Side-chain replacements in a minibinder against PurS

The target is PurS, a subunit of phosphoribosylformylglycinamidine synthase, an enzyme of purine biosynthesis. Its site comprises the edge and face of a beta sheet, with a neighboring helix and loop.

Target sequence: MYKAKLHIKFKEGVLDPQGNAVKNALKNLGFVNVNSVRIGKLVEIELDCDNVDQAKEELKSMCDKLLANPVTESYEIVSLEEIK

Starting 63-residue binder: MLREILRALVKIARFNPNGTIRVDYVDDNGIPIVIEISVDGKEIDVFVSIDGGEPVDVTDLVQ

Predicted structure:
């Protein structure tokens, strides 16, 4: 059994209103050298797979079919750990 | 400046449980710095990459 953590964020060049709000807040606090802020989702999934390669394929399929909007969002598998 | 921005970002991140924040900025020496924070309920992970280097877990610096 595997436990996965995914980051889902707006693609570069896509408007991120929450990211812009945080960037403006940082600017008001004196952090004027901030070039960009991106706000995203953490998705946590437990799945029953025989091996890590199968788990990666299933996660990619889930993201491609449902979890990420392929036009506006990208995803990253940031951790994938076997659990007993 | 890095500690100050990290503390501010951690405060913001705690209002977005189960979320992520990525900040790209340039320090006073022109060096690009990437901060990535993820929140998993009560757990927070903070990573910093300097000048395109490998991300370093700096969670202890902000707790």
């Amino acid at each position: 059994m595997y436990k996965a953590k995914l980051h889902i964020k707006f693609k570069e060049g896509v408007l991120d209103p929450q990211g812009n709000a945080v960037k403006n807040a940082l600017k008001n606090l004196g952090f004027v050298n901030v070039n960009s802020v991106r706000i995203g989702k953490l998705v946590e999934i437990e799945l029953d797979c025989d091996n890590v390669d199968q788990a990666k394929e299933e996660l990619k399929s889930m993201c491609d079919k449902l979890l990420a909007n392929p036009v506006t969002e990208s995803y990253e598998i940031v951790s994938l750990e076997e659990i007993k | 400046m890095l500690r100050e921005i990290l503390r501010a970002l951690v405060k913001i991140a705690r209002f977005n449980p189960n979320g992520t924040i990525r900040v790209d900025y340039v320090d006073d020496n022109g060096i690009p710095i990437v901060i990535e924070i993820s929140v998993d309920g009560k757990e927070i992970d903070v990573f910093v990459s300097i000048d395109g280097g490998e991300p370093v877990d700096v969670t202890d610096l902000v707790q």

The binder's first strand pairs with the target's sheet, while its first helix meets target Val22, Leu26 and Phe31. Each mutant is made from and compared with the parent, the best design so far. All structures and binding effects here are computed estimates, which experiments would have to confirm.

Problem: Should the Ile5Tyr and Arg22Tyr mutant be considered a predicted downgrade from the parent?

Solution: Yes, a downgrade, and the parent stays. In the parent, helix residue Ile5 rests against target Phe31, and Arg22 makes a backbone hydrogen bond with target Arg38. The mutant cannot be placed reliably on the target, so contacts cannot show which tyrosine is responsible.

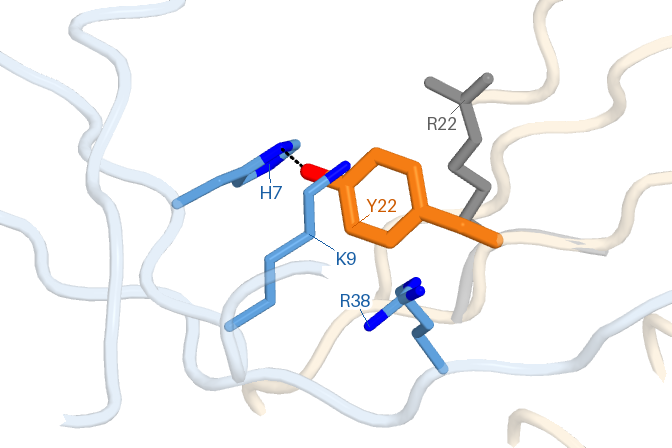
Arg22Tyr is shown with the old side chain gray, the new one orange, and target His7, Lys9 and Arg38 blue. In every panel, a dashed line is a polar contact in that particular model; the text counts only contacts that most of the models share.

Problem: Assume Glu4Trp and Tyr25Ser are introduced. Is binding predicted to drop?

Solution: No, it is predicted to stay level, and neither is kept. Tryptophan touches target Phe31 from the helix, as glutamate does. On the first strand, serine retains tyrosine's contact with target Val34 but loses target Asn33.

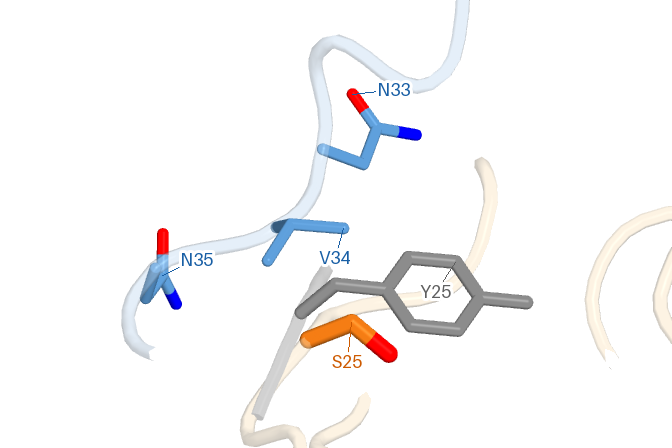
Tyr25Ser is shown with target Asn33, Val34 and Asn35.

Problem: A colleague expects the Glu36Asp mutant to bind more poorly than the parent. Does the prediction agree?

Solution: No, predicted binding is comparable, and the parent stays. Either acid on the second strand forms a salt bridge with target Lys9, suggesting that the shorter one suffices.

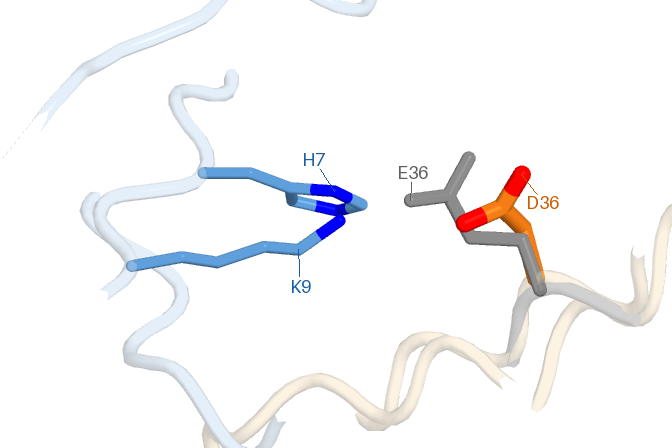
Glu36Asp is shown with target His7 and Lys9.

Problem: Is Ser38Glu expected to enhance or reduce affinity?

Solution: It is expected to enhance it, and is carried forward. The second-strand serine only grazes target His7, whereas glutamate lies against that ring, hydrogen bonds to it and forms a salt bridge with target Lys5. Its reach and charge probably outweigh binder Asp40's lost contacts with target Lys5 and Leu42.

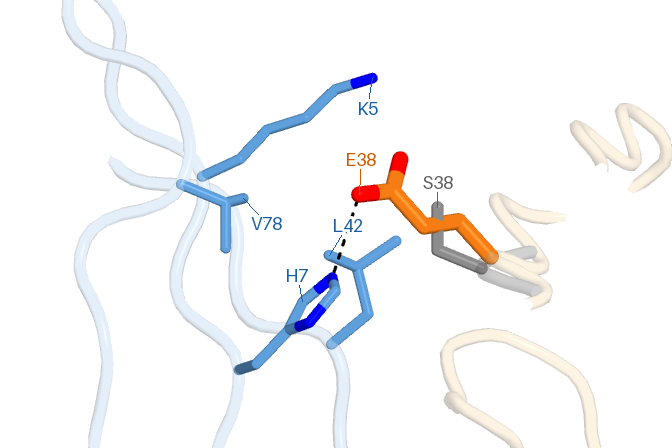
Ser38Glu is shown with target Lys5, His7, Leu42 and Val78.

Problem: Should Gly19Ser count as a predicted downgrade?

Solution: No, an upgrade, and it joins the parent. Both first-strand residues merely brush target Gly40, Lys41 and Leu42, so local contacts do not explain the gain. Elsewhere, binder Glu38 and Asp40 gain contact with target Leu42, while Glu38's packing against target His7 and Glu36's salt bridge to target Lys9 disappear.

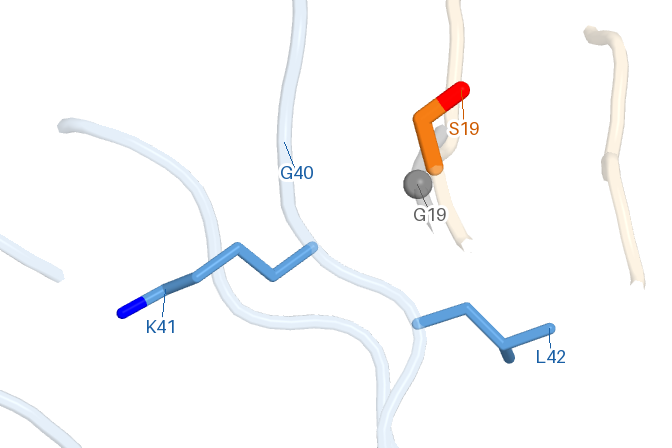
Gly19Ser is shown with target Gly40, Lys41 and Leu42.

Problem: Suppose Ile12Val is introduced. Is binding predicted to fall?

Solution: No, it is predicted to hold steady, and isoleucine stays. Although one carbon smaller, valine still reaches target Val22 from the helix.

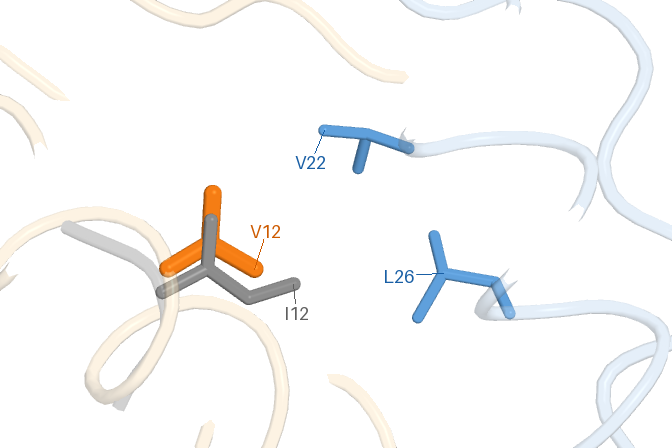
Ile12Val is shown with target Val22 and Leu26.

Problem: Is the Arg22Glu and Asp45Arg mutant predicted to bind more poorly, as a colleague thinks?

Solution: No, modelled binding is comparable, and neither is kept. Glu22 preserves the backbone bond to target Arg38 and adds a salt bridge to target Lys9, while binder Glu36 engages target His7 and Lys9. Binder Thr20 loses its side-chain hydrogen bond to target Gly40, perhaps offsetting these gains. Position 45, on the third strand, makes no lasting contact with either side chain.

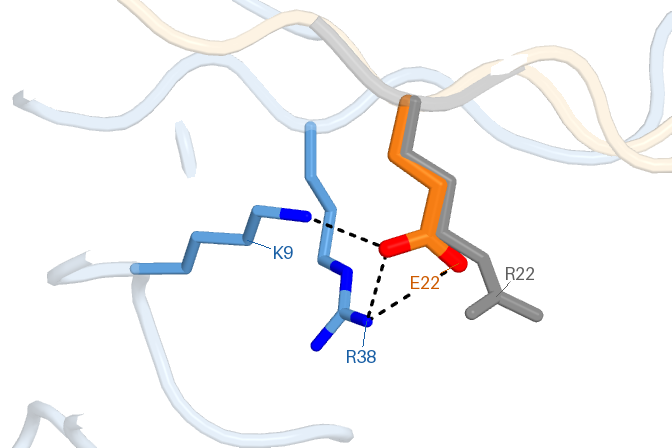
Arg22Glu is shown with target Lys9 and Arg38.

Problem: Are Ile21Trp and Asp24Tyr together expected to enhance or reduce affinity?

Solution: They are expected to do neither, so the parent stays. Tryptophan adds target Val22 and Val37 to isoleucine's contact with target Ile39. Tyrosine keeps the strand pairing but trades a side-chain hydrogen bond to target Ser36 for packing. Binder Val23 loses target Val34 and Thr20 loses its side-chain bond to target Gly40, which may cancel the extra packing.

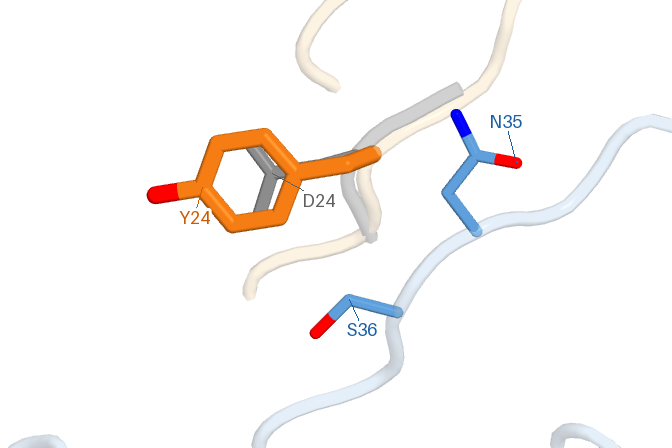
Asp24Tyr is shown with target Asn35 and Ser36.

Problem: Is the Ile21Leu and Val26Asn mutant a predicted downgrade?

Solution: No, essentially a lateral move, and it is set aside. Leucine meets target Ile39 as isoleucine does. Binder position 26 bonds to target Asn33 through its backbone, which asparagine also supplies.

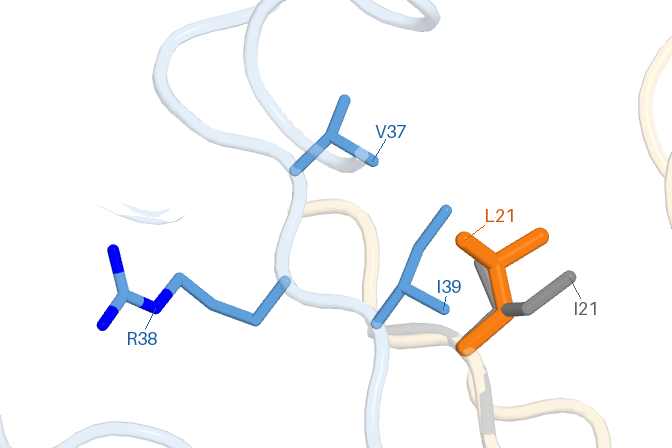
Ile21Leu is shown with target Val37, Arg38 and Ile39.

Problem: Assume Ser19His is introduced. Is binding predicted to drop?

Solution: Yes, it is predicted to drop sharply, and serine stays. Like serine, histidine only skims target Gly40 through Leu42, now with target Ile39 too. These contacts do not explain so large a loss, though a bulky ring may fit poorly beside the paired strands.

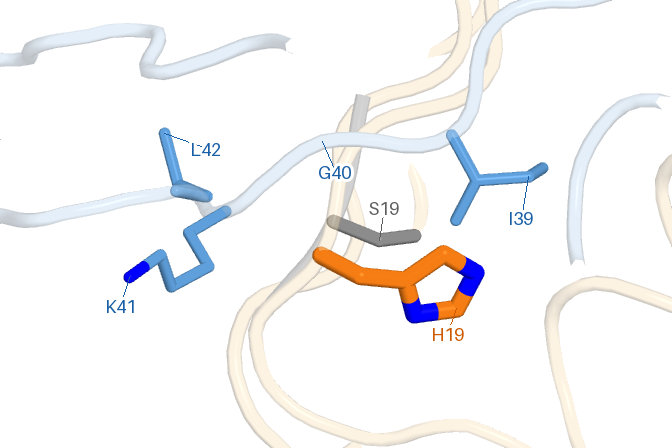
Ser19His is shown with target Ile39, Gly40, Lys41 and Leu42.

Problem: A colleague suspects that Asp24Asn with Glu38Val weakens binding. Is that the prediction?

Solution: Yes, predicted binding is weaker, and the parent stays. Asparagine retains aspartate's hydrogen bonds to target Asn35 and Ser36. Valine forfeits the salt bridge to target Lys5 and the hydrogen bond to target His7, and hardly reaches target Leu42. It is the likelier cause, although neither replacement is tested alone.

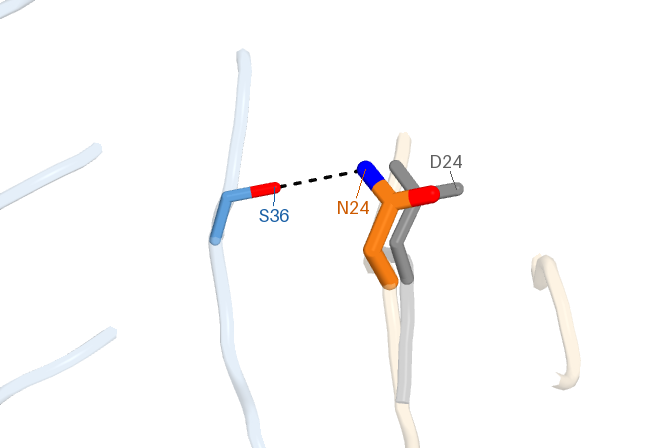
Asp24Asn is shown with target Ser36.

Problem: Is Ile5Leu with Val26Thr expected to be affinity-enhancing or affinity-reducing?

Solution: It is expected to be enhancing, and both are carried forward. Isoleucine contacts only target Phe31, whereas leucine, branching farther from the backbone, also reaches target Leu26 and Val34. Threonine keeps the bonds to target Asn33 and adds a hydrogen bond to target Asn35. Either or both could supply the gain.

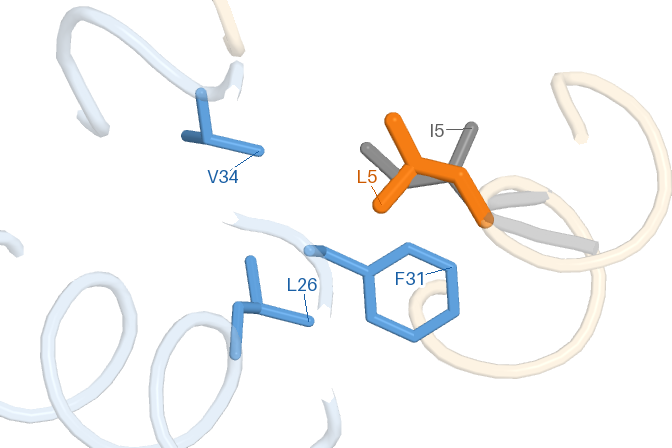
Ile5Leu is shown with target Leu26, Phe31 and Val34.

Problem: Should Thr20Ile be considered a predicted downgrade?

Solution: No, an upgrade, and it enters the parent. Threonine's hydroxyl bond to target Gly40 goes, but the backbone bond remains, and packing extends from target His7 to target Lys41 and Leu42. Binder Glu38 also settles against target Lys5. Covering this part of the sheet seems worth more than the lost bond.

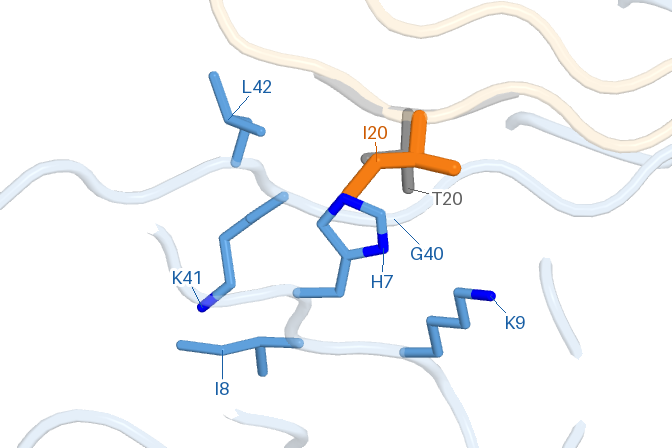
Thr20Ile is shown with target His7 through Lys9 and Gly40 through Leu42.

Problem: Suppose Met1Gly and Ile12Tyr are introduced. Is binding predicted to drop?

Solution: No, it is predicted to rise, and both are kept. Glycine gives up most of methionine's contact with target Phe31. Tyrosine maintains the contact with target Val22 and adds a hydrogen bond to target Gln18, a plausible but unisolated source of the gain. Binder Asp24 shifts from side-chain hydrogen bonding to packing against target Ser36.

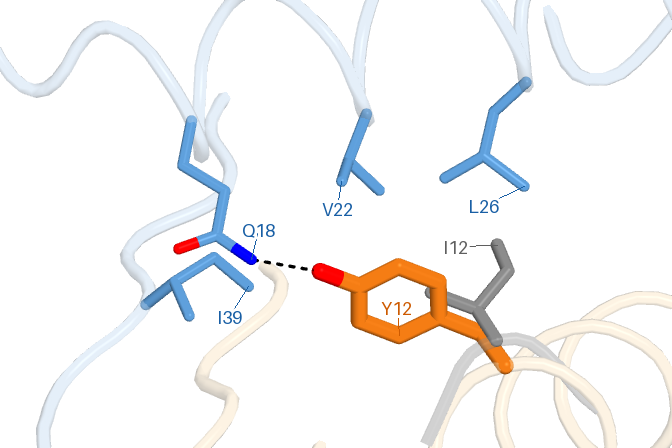
Ile12Tyr is shown with target Gln18, Val22, Leu26 and Ile39.

Problem: Is the Ile20Glu mutant predicted to bind more poorly, as a colleague believes?

Solution: Yes, the prediction agrees, and isoleucine stays. In this parent, it lies against target His7, Lys9, Gly40 and Lys41. Glutamate gains a hydrogen bond to the backbone of target Gly40 but loses packing against both lysines, apparently a poor exchange despite their opposite charge.

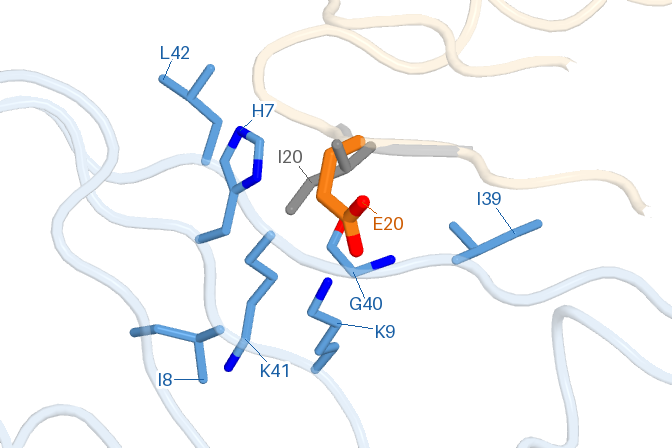
Ile20Glu is shown with target His7 through Lys9 and Ile39 through Leu42.

Problem: Are Leu5Ala and Tyr25Ala together expected to enhance or reduce affinity?

Solution: They are expected to reduce it, and neither is kept. Ala5 retains target Phe31 but loses target Leu26 and Val34, while Ala25 scarcely reaches tyrosine's partner, target Asn33. Binder Thr26 also loses its bond to target Asn35. Since an earlier double mutant tolerates serine at position 25, lost packing at position 5 seems the likelier cause.

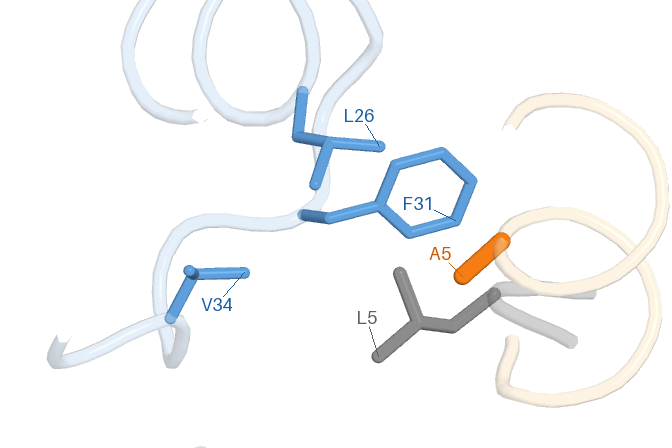
Leu5Ala is shown with target Leu26, Phe31 and Val34.

Problem: Should Ile20Arg count as a predicted downgrade?

Solution: Yes, a large one, and the parent stays. Arginine keeps the backbone bond to target Gly40 but packs against target His7 alone, and binder Glu38 loses its hydrogen bond to that histidine. Positive charge near target Lys9 and Lys41 may compound the lost packing.

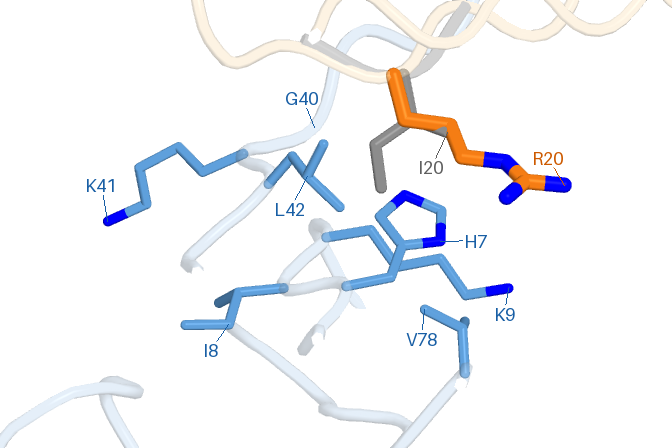
Ile20Arg is shown with target His7 through Lys9, Gly40 through Leu42, and Val78.

The best design carries Met1Gly, Ile5Leu, Ile12Tyr, Gly19Ser, Thr20Ile, Val26Thr and Ser38Glu. It is predicted to bind far better than the starting binder, with a confidently modelled interface.

Its sequence: GLRELLRALVKYARFNPNSIIRVDYTDDNGIPIVIEIEVDGKEIDVFVSIDGGEPVDVTDLVQ

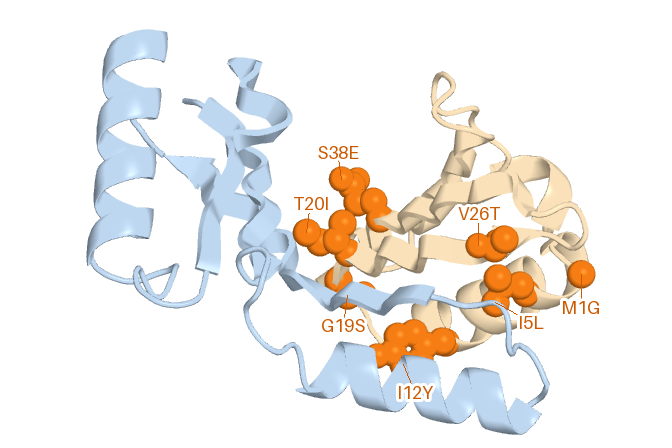
The whole complex shows the target pale blue and the binder pale orange, with side chains that differ from the start as orange spheres.

The predictions favor a binder strand whose backbone pairs with the target's sheet edge through positions 18, 20, 22, 24 and 26. Along it, they prefer serine at 19, hydrophobic isoleucine at 20 and possibly threonine at 26. Nonpolar residues at 21 and 23 cover target Ile39, Val37 and Val34. On the second strand, they favor glutamate at 38, reaching target Lys5 and His7.

In the helix, paired replacements point to leucine at 5 for target Leu26, Phe31 and Val34, and tyrosine at 12 for target Gln18 and Val22. The predictions disfavor histidine at 19 and either charge at 20, especially arginine, and probably also alanine at 5 and valine at 38. Extra bulk at 21 and 24, or an added salt bridge from 22, brings no predicted benefit in the combinations tried.